# Tuning an antibody Fv against riboflavin kinase

The target is riboflavin kinase from Methanothermobacter thermautotrophicus: MKSGFGEGAYFITRSVYRDQFREKLGFDPFPGTLNIEVGDPEIVERIREGAPVIQGGGGFGDVLYVKALLNGVVEGAILFPLKTHHRQGCLEFVAPVNLRKTLKLRDGDTVSLDIDTSEIQE

The starting heavy (HC) and light (LC) chains, each numbered sequentially: VH: QVQLVQSGAEVKKPGASVKVSCKAFGYTFTKYFIHWVRQAPGQGLEWVGWINTNDGETNYAQKFQGRVTMTRDTSISTAYMELSRLRSDDTAVYYCARTDDDEFDLDIWGQGTMVTVSS VL: DIQMTQSPSSVSASVGDRVTIACRASESIFHALNWYQQRPGKAPQLLIYAASNLQSGVPSRFSGSGSGTDFTLTINSLQPEDFATYYCQQDLVNSYTFGGGTKLEIK

Every structure and every effect of a change here is a model's prediction, not a measurement.

## 1. HC Phe33Asn, LC Ala50Tyr

Neither original residue has assignable contacts, because the model cannot place the starting Fv reliably. This mutant is predicted to destabilize the complex. Its placement is also uncertain, so no contacts explain why.

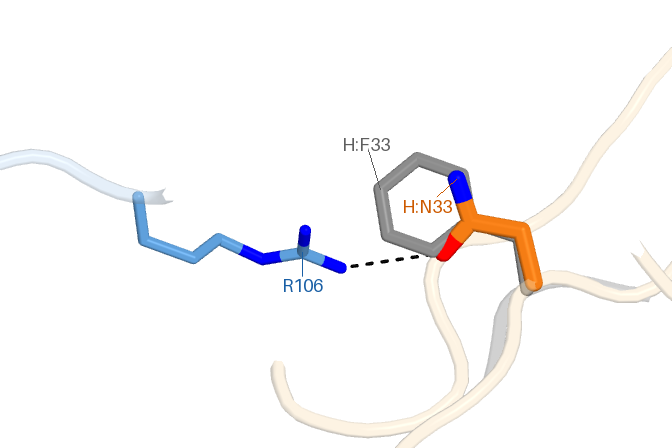
HC Phe33Asn near target Arg106, with the old binder overlaid on the new pose (old side chain gray, new orange, target blue). Only one of the repeated predictions is pictured each time, with dashes for its possible hydrogen bonds; only those that persist from model to model count as bonds in the text.

## 2. HC Phe33Asn, HC Asn52Ser

Both changes shrink side chains whose partners are unknown. By the model, binding is less likely. Again no dependable arrangement emerges, and the start remains the incumbent.

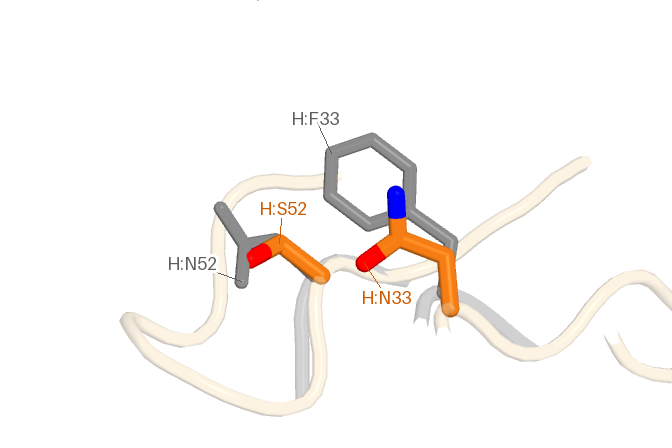
HC Phe33Asn and Asn52Ser, with the old binder overlaid on the new pose.

## 3. HC Asp102Glu, LC Asn94Phe

An acid in CDR-H3 lengthens and an amide in CDR-L3 turns aromatic. The pair is predicted to stabilize the complex greatly and carries forward.

The Fv now has a defined position: LC Phe94 rests against target Phe30 and Pro31, and HC Glu102 makes a backbone hydrogen bond to target Arg100. Covering that hydrophobic patch plausibly helps, though neither change is tested alone.

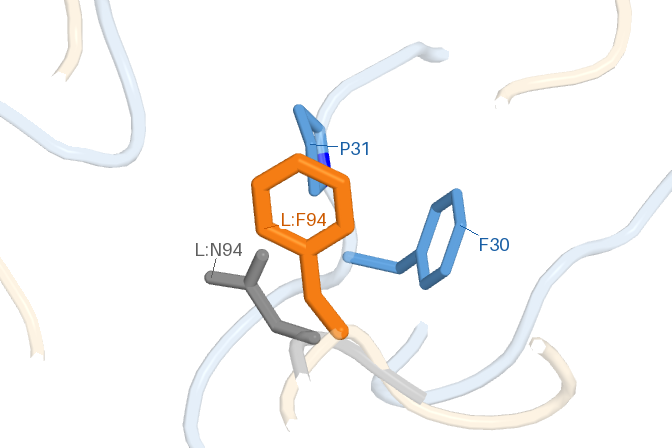
LC Asn94Phe beside target Phe30 and Pro31.

## 4. LC His31Tyr, LC Phe94Ile

LC His31 bonds backbone to backbone with target Lys101 and touches Lys104, while LC Phe94 covers the hydrophobic patch. The model finds this mutant less likely to bind.

Both replacements keep those partners, but HC Trp50 loses target Arg18. Branched isoleucine may fit the patch less well than a flat ring.

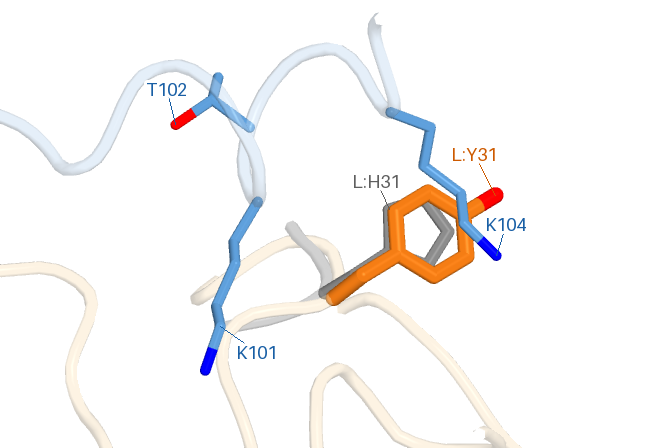
LC His31Tyr with target Lys101, Thr102 and Lys104.

## 5. HC Asp55Ser, HC Glu103Leu, LC Phe30Leu

HC Asp55 forms a salt bridge with target Arg14, HC Glu103 a backbone hydrogen bond to target Lys101, and LC Phe30 touches target Thr102. Destabilization is predicted.

HC Ser55 still touches Arg14 but cannot pair with its charge, a plausible cost, and HC Glu57 loses its bridge to target Arg18. HC Leu103 lies along target Arg100 and Lys101, and LC Leu30 keeps its partner.

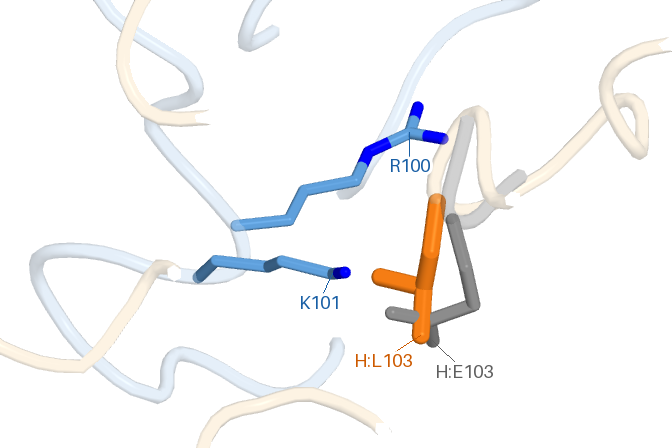
HC Glu103Leu beside target Arg100 and Lys101.

## 6. HC Trp50Gln, LC Ala50Tyr

HC Trp50 leans on target Thr13 and Arg18, and LC Ala50 on target Lys101. Binding becomes far less likely, by the model.

The Fv can no longer be placed reliably. Losing the broad indole, crowding Lys101 with tyrosine, or both could be responsible.

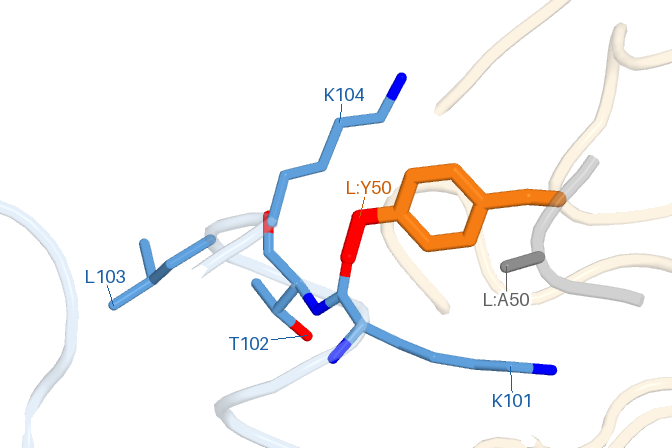
LC Ala50Tyr near target Lys101 through Lys104.

## 7. HC Glu102Asp, HC Phe104Leu, LC Leu92Met

HC Glu102 bonds to target Arg100, HC Phe104 shares the hydrophobic patch, and LC Leu92 meets target Val97 and Asn98. Together the changes are predicted to destabilize the complex.

HC Leu104 and LC Met92 retain those partners, but the Fv shifts and HC Asp102 only grazes Arg100. The shorter acid may lack reach.

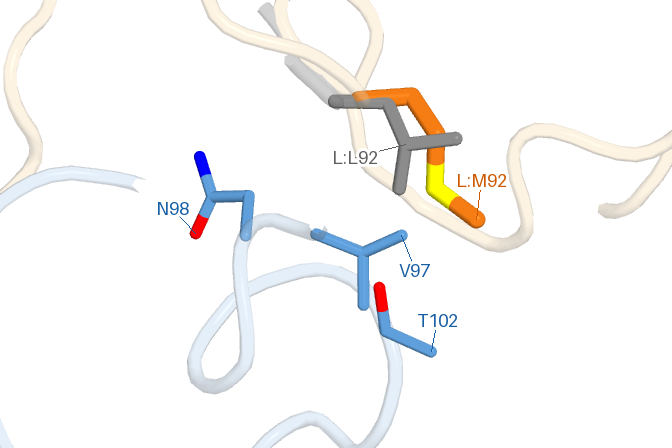
LC Leu92Met with target Val97, Asn98 and Thr102.

## 8. HC Glu102Asp, LC Asn34Tyr

The outgoing residues hydrogen-bond to target Arg100 and Lys101, respectively. The predicted destabilization is large.

No trustworthy structure remains to inspect. As in mutant 6, a tyrosine replaces a smaller neighbor of Lys101, so crowding is a reasonable suspicion.

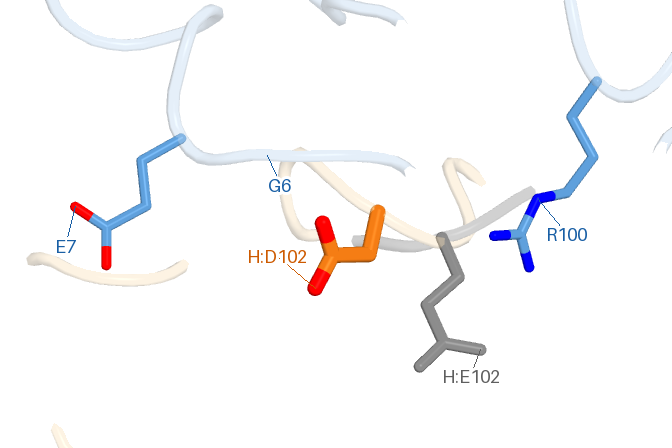
HC Glu102Asp near target Gly6, Glu7 and Arg100.

## 9. HC Glu57Asp, HC Asp105Asn, LC Val93Arg

HC Glu57 bonds to target Ser15 and Arg18. HC Asp105 only brushes target Lys101, as LC Val93 does target Phe30 and Pro96. More likely to bind by the model, this mutant becomes the incumbent.

HC Asp57 preserves the Arg18 salt bridge, LC Arg93 stays peripheral, and HC Asn105 gains a hydrogen bond to Lys101. A well-placed amide may be worth more than a loosely placed charge.

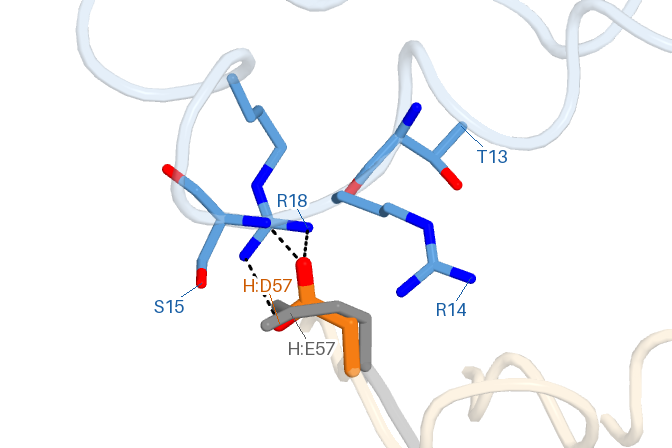
HC Glu57Asp with target Thr13, Arg14, Ser15 and Arg18.

## 10. HC Glu103Leu, LC Ser52Asp

HC Glu103 now lies against target Arg100 and Lys101, with a backbone hydrogen bond to Asn98. LC Ser52 hardly reaches target Lys104. Predicted stability is essentially unchanged, so the incumbent stays.

HC Leu103 reproduces glutamate's contacts, suggesting the charge is dispensable. LC Asp52 gains a salt bridge to Lys104 with no evident payoff, perhaps because water competes for both charges.

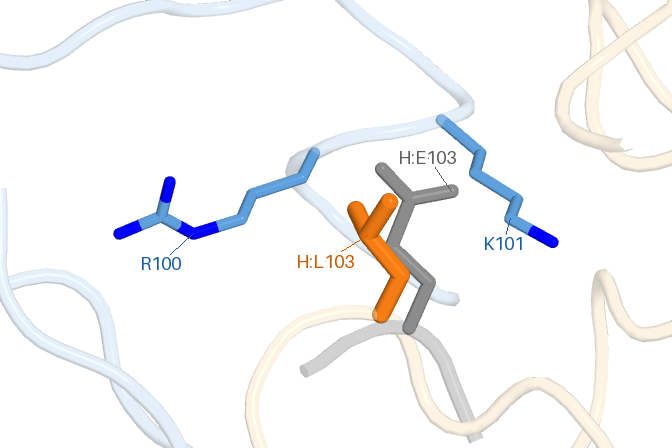
HC Glu103Leu alongside target Arg100 and Lys101.

## 11. HC Asn54Asp, HC Glu103Leu, LC Leu92Tyr

HC Asn54 hydrogen-bonds to target Arg14, HC Glu103 sits as just described, and LC Leu92 meets target Val97 and Asn98. A slight stabilization is predicted, and all three changes carry forward.

HC Asp54 makes a salt bridge with Arg14, and the larger LC Tyr92 also reaches target Thr102. Either could explain the gain. HC Leu103 keeps target Asn98 and Arg100.

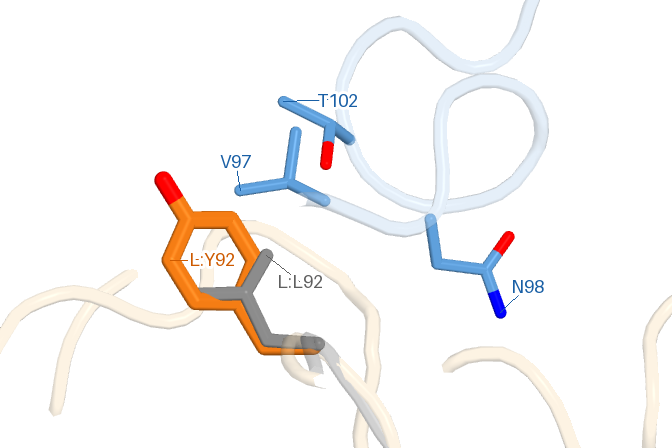
LC Leu92Tyr with target Val97, Asn98 and Thr102.

## 12. LC Phe30His, LC Asn34Glu, LC Phe94Leu

These positions contact target Thr102, Lys101 and the hydrophobic patch, respectively. The mutant is much less likely to bind, by the model.

All three keep their partners, and LC Glu34 even forms a salt bridge with Lys101, though HC Trp50 leaves target Arg18. The contacts hardly explain so large a drop. Losing the LC Phe94 ring or burying an extra acid may matter.

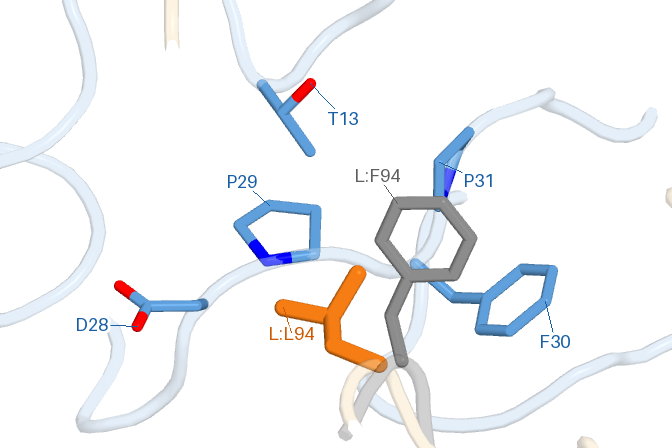
LC Phe94Leu near target Thr13 and Asp28 through Pro31.

## 13. HC Asp55Ser, HC Asp57Gly, LC Phe30Leu

The two HC aspartates engage target Arg14, Ser15 and Arg18, while LC Phe30 touches target Thr102. Replacing them is predicted to destabilize the complex severely.

The model no longer settles on a placement. Stripping two acids from a loop facing arginines is a likely cause, and glycine may also loosen it.

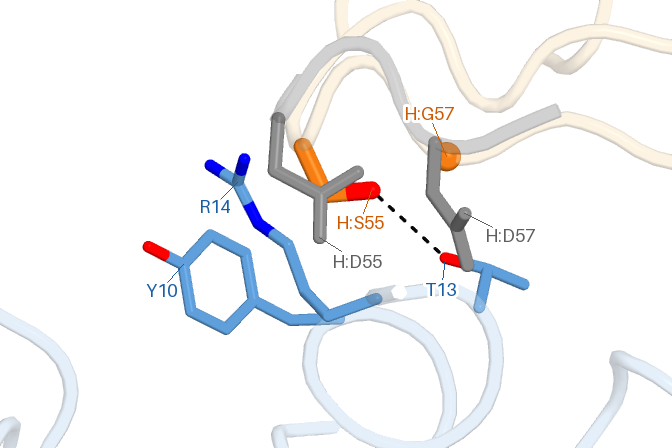
HC Asp55Ser and Asp57Gly near target Tyr10, Thr13 and Arg14, with the old binder overlaid on the new pose.

## 14. LC Tyr92Leu, LC Arg93Val, LC Phe94Leu

This CDR-L3 stretch spans target Val97, Asn98, Thr102 and the hydrophobic patch. The modelled likelihood of binding falls sharply.

LC Leu92 loses Thr102, LC Val93 loses Val97, and LC Leu94 stays on the patch. Since the first two restore residues of an earlier incumbent, suspicion falls on Phe94Leu, although the reversions may contribute.

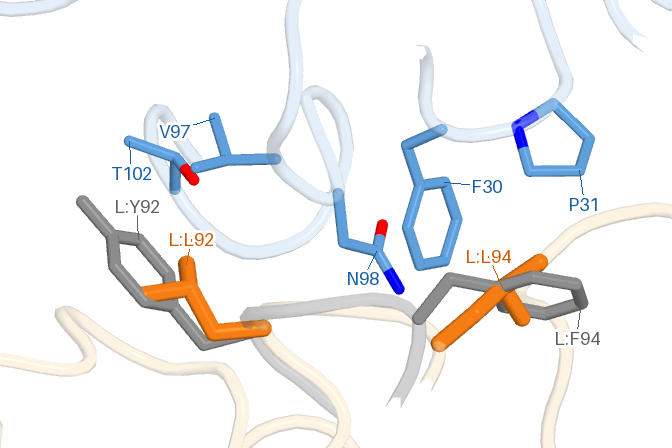
LC Tyr92Leu and Phe94Leu with target Phe30, Pro31, Val97, Asn98 and Thr102.

## 15. HC Asp55Ser, LC Phe94Thr

HC Asp55 touches target Arg14 and bonds to the Ser15 backbone, while LC Phe94 covers target Phe30 and Pro31. The model predicts a less stable complex.

HC Ser55 drops the Ser15 bond, LC Thr94 misses Pro31, and HC Asp54 loses its salt bridge. Both sites probably suffer.

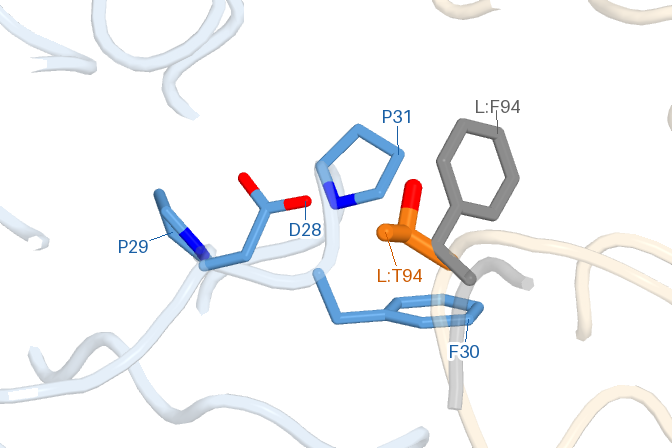
LC Phe94Thr near target Asp28 through Pro31.

## What this target wants

The best design is mutant 11, far more likely to bind than the start by the model, with a moderately confident interface: VH: QVQLVQSGAEVKKPGASVKVSCKAFGYTFTKYFIHWVRQAPGQGLEWVGWINTDDGDTNYAQKFQGRVTMTRDTSISTAYMELSRLRSDDTAVYYCARTDDELFNLDIWGQGTMVTVSS VL: DIQMTQSPSSVSASVGDRVTIACRASESIFHALNWYQQRPGKAPQLLIYAASNLQSGVPSRFSGSGSGTDFTLTINSLQPEDFATYYCQQDYRFSYTFGGGTKLEIK

It carries HC Asn54Asp, Glu57Asp, Asp102Glu, Glu103Leu and Asp105Asn, plus LC Leu92Tyr, Val93Arg and Asn94Phe.

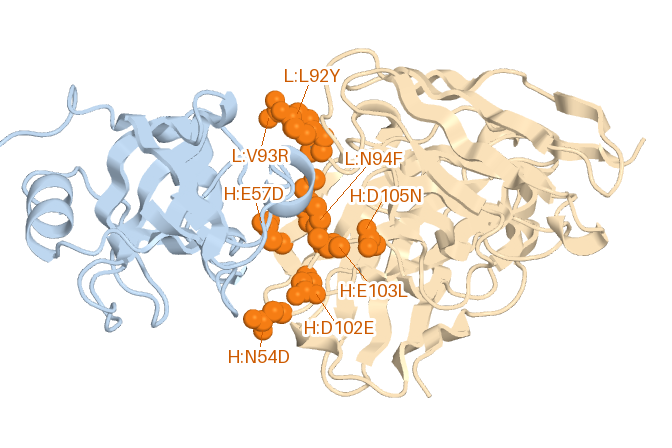
The final complex, with the target pale blue, the binder pale orange and changed side chains as orange spheres.

Changes always come in groups here, so individual preferences are inferences. The predictions favor aromatic rings at LC 94 and HC 104 over target Phe30 and Pro31. They also favor acids at HC 54, 55 and 57, alongside HC Trp50, facing target Arg14, Ser15 and Arg18.

Target Arg100 appears to suit glutamate at HC 102, while target Lys101 suits compact polar partners: HC Asn105, LC Asn34 and LC Asp91. LC Tyr92 spans target Val97 and Thr102, and HC 103 accepts glutamate or leucine.

The predictions argue against tyrosine at LC 34 or 50, removing the CDR-H2 acids, shortening HC Glu102, and trading LC Phe94 for isoleucine, leucine or threonine, even when the contacts look preserved.